Nanobody variants against a bacterial DUF4287 domain-containing protein

The target was a bacterial DUF4287 domain-containing protein: MATKPHGPASYFPSIEAKYGRTIDEWLSAMRDSGITAHKALVEWLKSEHAMGHGHATALAQYHLNPAKWAS

The starting nanobody, numbered sequentially along the chain, was: EVQLVESGGGVVQPGGSLRLSCAASGFTISNYILYWYRQAAGIERELIASIYKDGRTNYVDSVKGRFTISRDNSENTMYLQMNSLRAEDTGLYYCAALRIQRVGDYFVIGFIWGQGTLVTVSS

All structures and outcomes here were computed, and no affinity was measured.

The first round, p.Arg56Gln in CDR2, left predicted affinity about the same. Binder Arg56 had formed a salt bridge with target Asp32 while lying against the like-charged target Arg31. Glutamine kept the contact with Arg31 but gave up both the attraction and the repulsion, which may have cancelled out. The starting design remained the baseline.

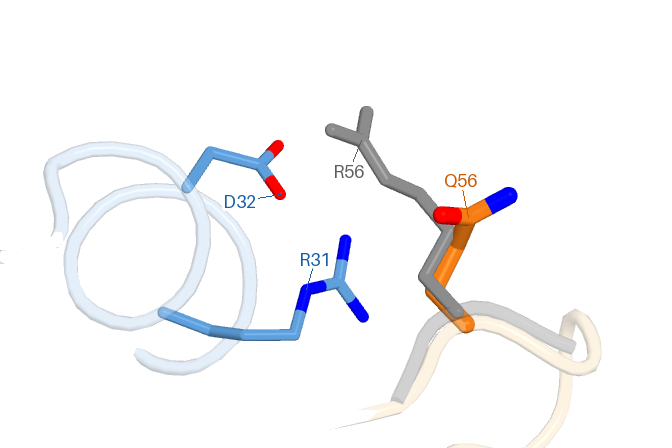
The p.Arg56Gln change beside target Arg31 and Asp32, with the old side chain gray, the new one orange and target residues blue. Dashes in these pictures mark polar contacts in a single prediction; the text goes by what most predictions agree on, which may be fewer bonds.

In CDR3, p.Phe107Arg gave a poorer predicted binder. The phenylalanine had rested against target Phe12, Pro13, Glu16 and Ile23, a largely nonpolar helical patch. The arginine variant could not be placed reliably, but a charged side chain plausibly suited this patch badly, even with Glu16 nearby.

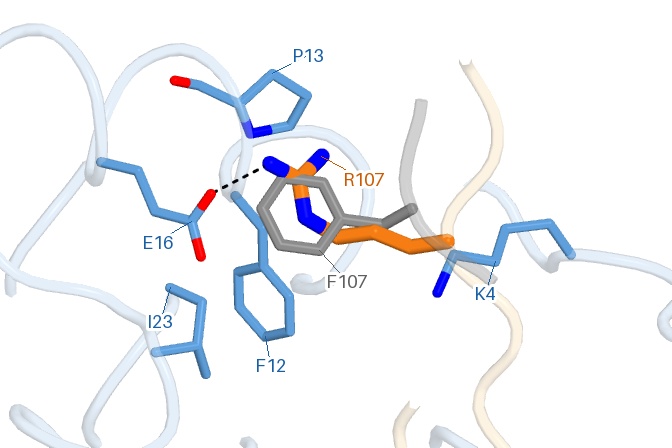
The p.Phe107Arg change with target Lys4, Phe12, Pro13, Glu16 and Ile23.

Predicted affinity also decreased with p.Phe107Tyr. This added only a hydroxyl to the ring that covered the Phe12 patch. A polar group may have been costly to bury there, although no dependable model of the complex was available to show it.

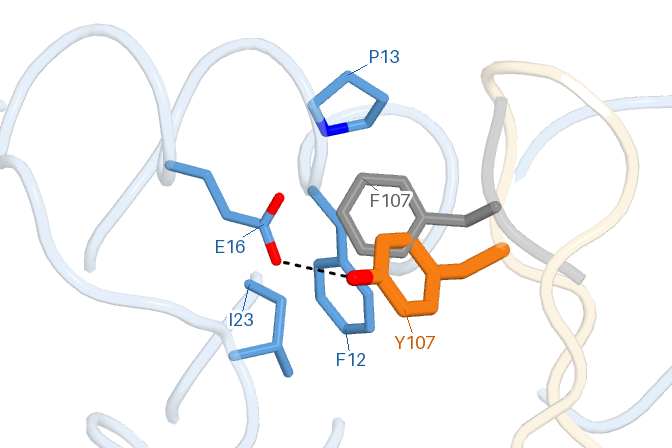
The p.Phe107Tyr change with target Phe12, Pro13, Glu16 and Ile23.

Next, p.Arg102Lys in CDR3 was predicted to diminish binding. Arg102 had made a salt bridge to target Glu16, and the lysine variant's position on the target was uncertain. Since the charge was preserved, arginine's reach or its broad guanidinium group probably mattered.

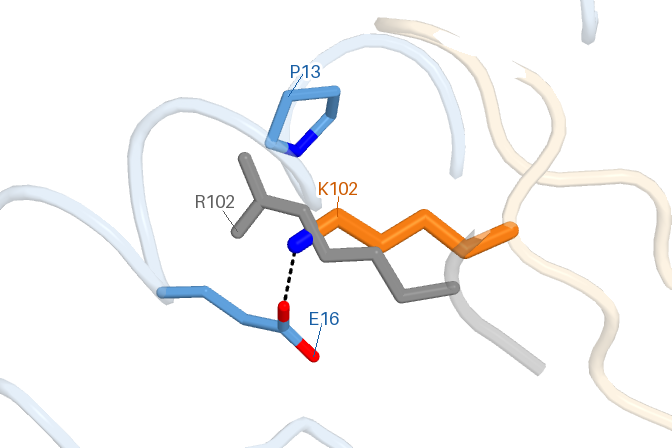
The p.Arg102Lys change near target Pro13 and Glu16.

With p.Arg56Gly, predicted affinity increased, and the variant became the baseline. Glycine lost the salt bridge to target Asp32 and only grazed target Arg31, while binder Lys53 packed against its salt-bridge partner, target Asp24. Relief of charge repulsion could not be the whole explanation, because glutamine had removed the charge too. Glycine's small size or backbone freedom may have let CDR2 settle better.

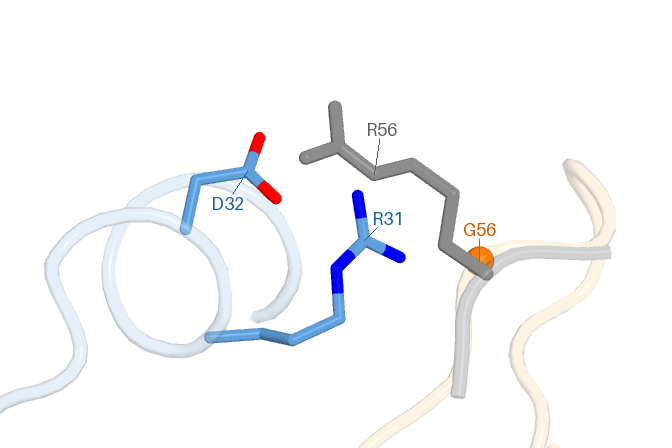
The p.Arg56Gly change beside target Arg31 and Asp32.

On this baseline, p.Asp54Leu in CDR2 produced a far poorer predicted binder. Asp54 had formed a salt bridge with target Arg31. Leucine offered that arginine no countercharge, a likely reason for the loss, and the variant had no trustworthy docked arrangement.

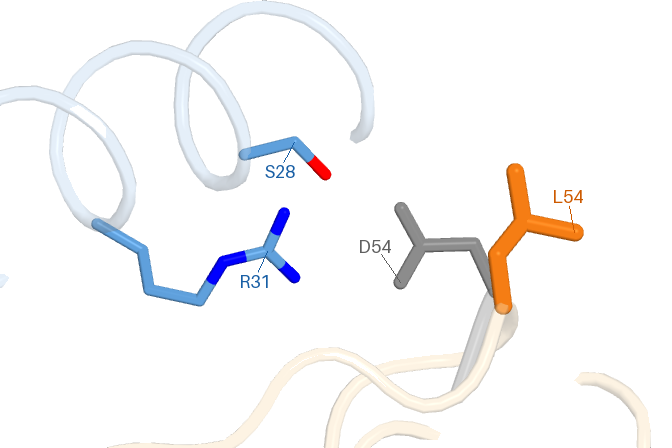
The p.Asp54Leu change near target Ser28 and Arg31.

The following round, p.Phe107Met, decreased predicted affinity. Methionine touched the same four target residues as phenylalanine, but contacts shifted elsewhere. Binder Ile33 and Tyr52 picked up target Leu27 and Ser28, respectively, and binder Tyr37 hydrogen-bonded to the backbone of target Ala67. Meanwhile binder Lys53, Ile100 and Ile109 lost their respective packing against target Asp24, Phe12 and Ala70. The losses may have outweighed the gains, and the baseline kept Phe107.

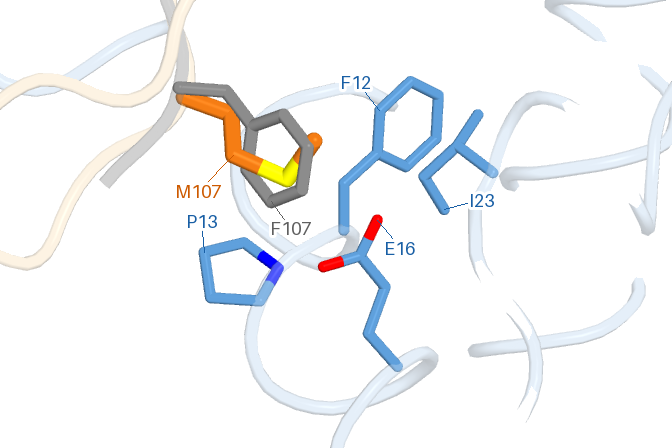
The p.Phe107Met change with target Phe12, Pro13, Glu16 and Ile23.

Predicted affinity fell steeply with p.Asp54Trp. The complex could not be modelled with confidence. Like leucine, tryptophan removed the acidic partner of target Arg31, so the two results pointed to a need for negative charge, with bulk a possible further penalty.

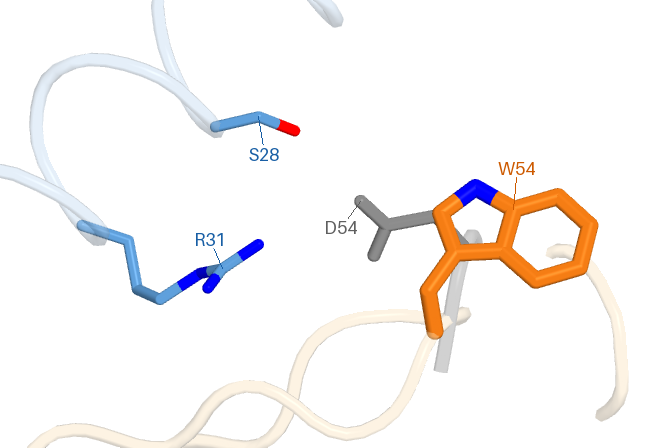
The p.Asp54Trp change near target Ser28 and Arg31.

Repeated on the Gly56 baseline, p.Phe107Tyr again made a poorer predicted binder. This time the ring could be placed, and it kept all four contacts and added a hydrogen bond to target Glu16. That bond perhaps failed to repay the cost of stripping water from the hydroxyl and the carboxylate.

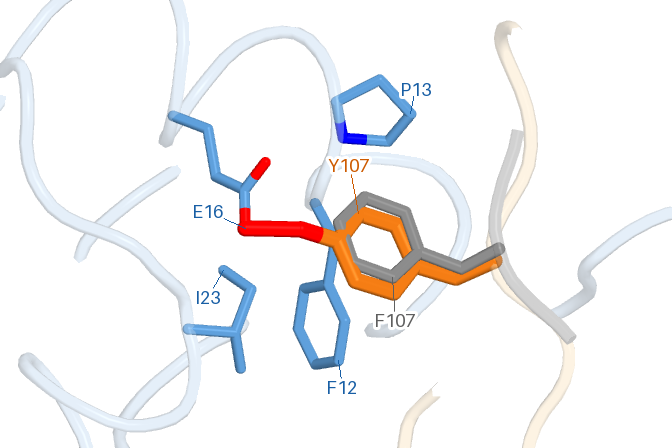
The p.Phe107Tyr change among target Phe12, Pro13, Glu16 and Ile23.

The p.Phe107Ile change was likewise predicted to diminish binding. Isoleucine retained target Phe12, Pro13 and Glu16 but did not reach Ile23. Binder Ile33, Tyr52 and Val103 gained contacts with target Leu27, Ser28 and Ala2, whereas binder Lys53, Asn58 and Ile100 lost packing against target Asp24, Arg31 and Phe12. The shorter, branched side chain seemed to reseat the nanobody less favorably.

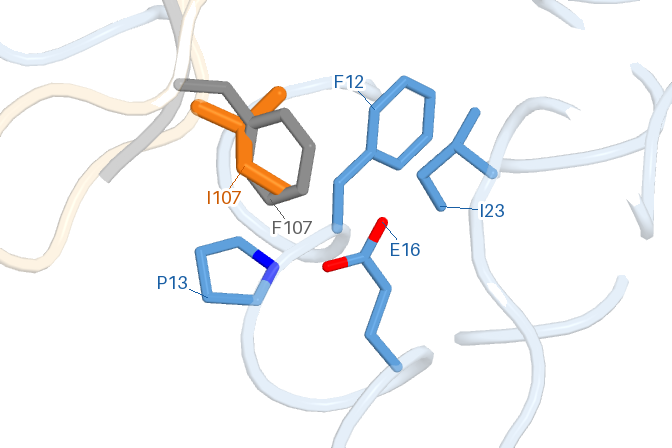
The p.Phe107Ile change with target Phe12, Pro13, Glu16 and Ile23.

Back in CDR2, p.Asp54Glu decreased predicted affinity, though less than leucine or tryptophan had. Glutamate preserved the salt bridge to target Arg31, so the contacts alone did not explain the decline. Its extra methylene may have made the pairing less comfortable.

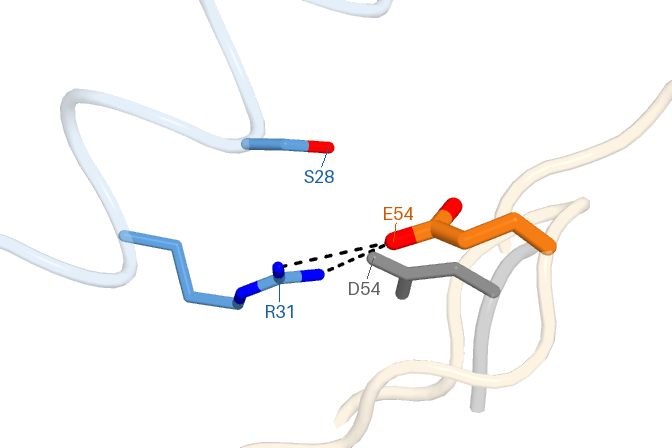
The p.Asp54Glu change near target Ser28 and Arg31.

A far poorer predicted binder came from p.Tyr52Arg, also in CDR2. Tyrosine had lain against target Leu27 and Arg31. No reliable placement emerged for the variant, but arginine would have traded an aromatic surface for a positive charge close to Arg31, presumably a repulsive exchange.

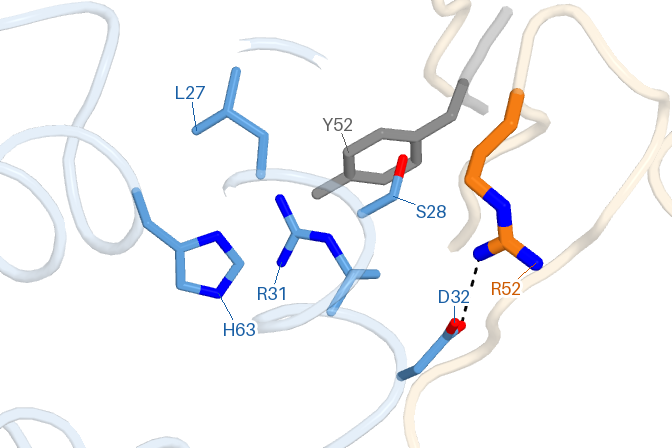
The p.Tyr52Arg change with target Leu27, Ser28, Arg31, Asp32 and His63.

In CDR3, p.Phe111Val was predicted to boost binding and joined Gly56 in the baseline. Phenylalanine had touched target Pro66, Ala67 and Ala70, and valine kept only Ala70. However, binder framework residue Tyr37 gained hydrogen bonds to target Asn65 and the Ala67 backbone, and binder Leu98 moved onto Pro66. Binder Lys53 and Ile109 lost packing against target Asp24 and Phe12. The smaller side chain may have allowed its neighbors to approach this end of the target more closely.

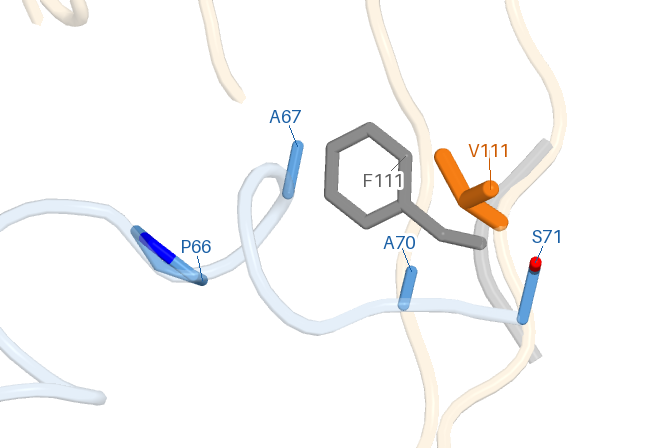
The p.Phe111Val change with target Pro66, Ala67, Ala70 and Ser71.

Retested with Val111 present, p.Tyr52Arg again sharply decreased predicted affinity. The tyrosine that covered target Leu27 and Arg31 was gone, and the binding mode was once more uncertain. The result on two baselines suggested a local mismatch with arginine.

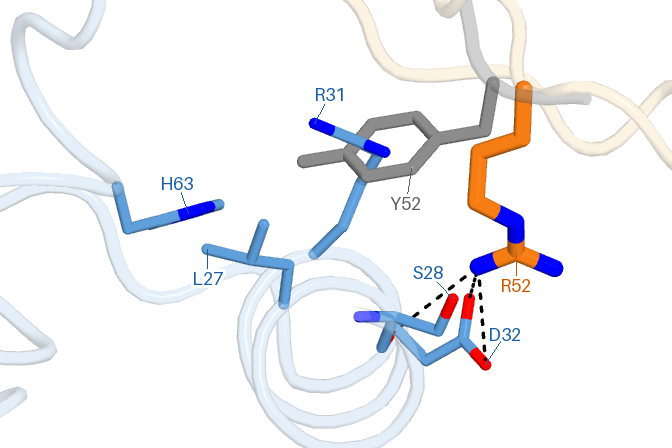
The p.Tyr52Arg change among target Leu27, Ser28, Arg31, Asp32 and His63.

The CDR3 change p.Tyr106Ile made no appreciable difference to predicted binding and was not kept. Tyrosine had leaned on target Pro5 in the N-terminal loop, whereas isoleucine merely brushed target Pro13. The contact with that loop apparently contributed little.

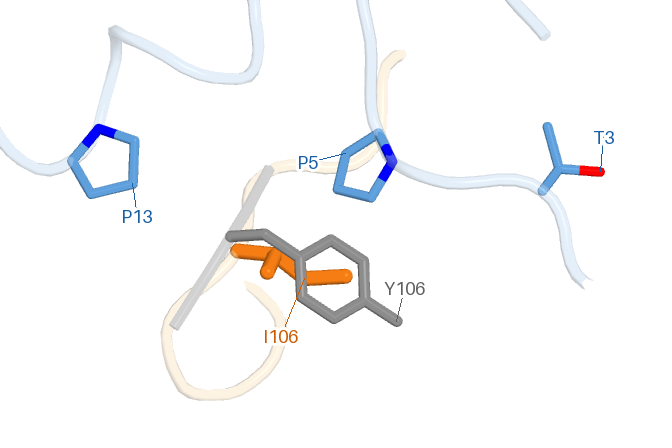
The p.Tyr106Ile change near target Thr3, Pro5 and Pro13.

On the Gly56 and Val111 baseline, p.Phe107Met gave a better predicted binder and was carried forward. Methionine contacted target Phe12, Pro13 and Glu16 but gave up Ile23, and binder Ile109 regained target Phe12. The same change had been unfavorable with Phe111 present, so its effect depended on position 111. A flexible side chain may have suited the way CDR3 sat once valine was there.

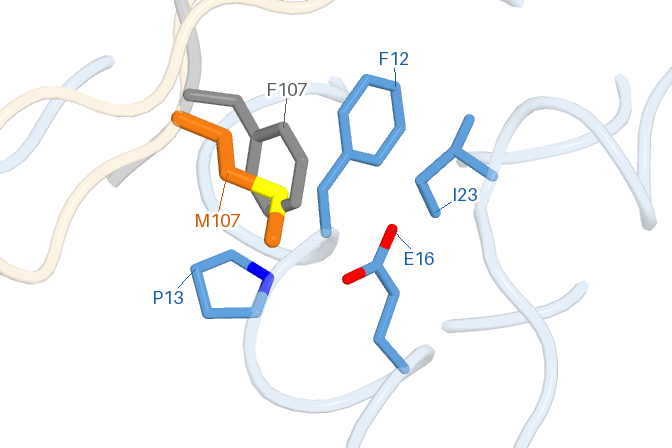
The p.Phe107Met change among target Phe12, Pro13, Glu16 and Ile23.

The p.Ile109Arg change in CDR3 was predicted to diminish binding greatly. Ile109 had nestled among target Ala9, Phe12, Tyr62, Trp69 and Ala70, with a backbone hydrogen bond to the backbone of target Ser71. The variant could not be docked convincingly, probably because this hydrophobic pocket could not accommodate a long, charged side chain.

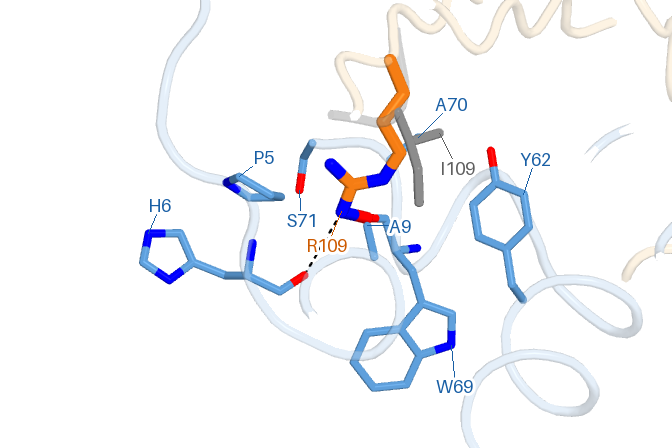
The p.Ile109Arg change with target Pro5, His6, Ala9, Tyr62, Trp69, Ala70 and Ser71.

The best design overall was p.Arg56Gly/p.Phe107Met/p.Phe111Val, a far better predicted binder than the start, with a confidently modelled interface: EVQLVESGGGVVQPGGSLRLSCAASGFTISNYILYWYRQAAGIERELIASIYKDGGTNYVDSVKGRFTISRDNSENTMYLQMNSLRAEDTGLYYCAALRIQRVGDYMVIGVIWGQGTLVTVSS

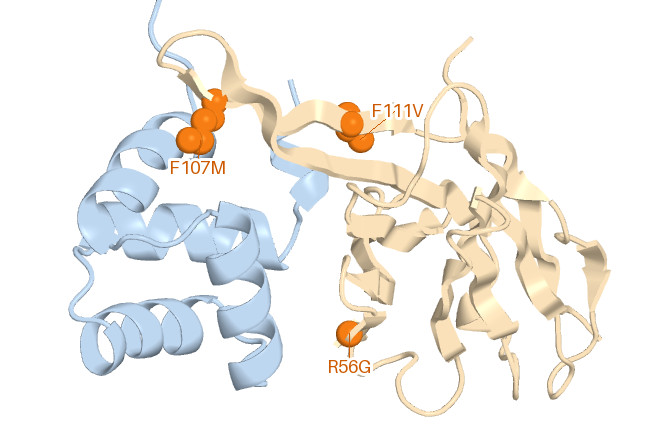
The final complex, with the target pale blue, the binder pale orange and the side chains that differ from the start as orange spheres.

Taken together, the predictions favored a nonpolar CDR3 surface over target Phe12 and Tyr62, with binder Ile109 in its pocket and the unvaried Ile100 alongside. Binder position 107 did best with methionine when paired with Val111, and with phenylalanine when paired with Phe111. The smaller residue at 111 was preferred, accompanied by hydrogen bonds from binder Tyr37 to target Asn65 and Ala67, while Tyr106 tolerated isoleucine.

Around that core, the predictions favored binder Arg102 opposite target Glu16 and, near target Arg31, an aromatic Tyr52, a short acidic Asp54 and glycine at 56. Binder Lys53 also paired with target Asp24, though it was never varied. The choices to avoid were arginine at binder positions 52, 107 or 109, hydrophobic residues or glutamate at 54, lysine at 102, and tyrosine or isoleucine at 107, the latter two tested only alongside Phe111.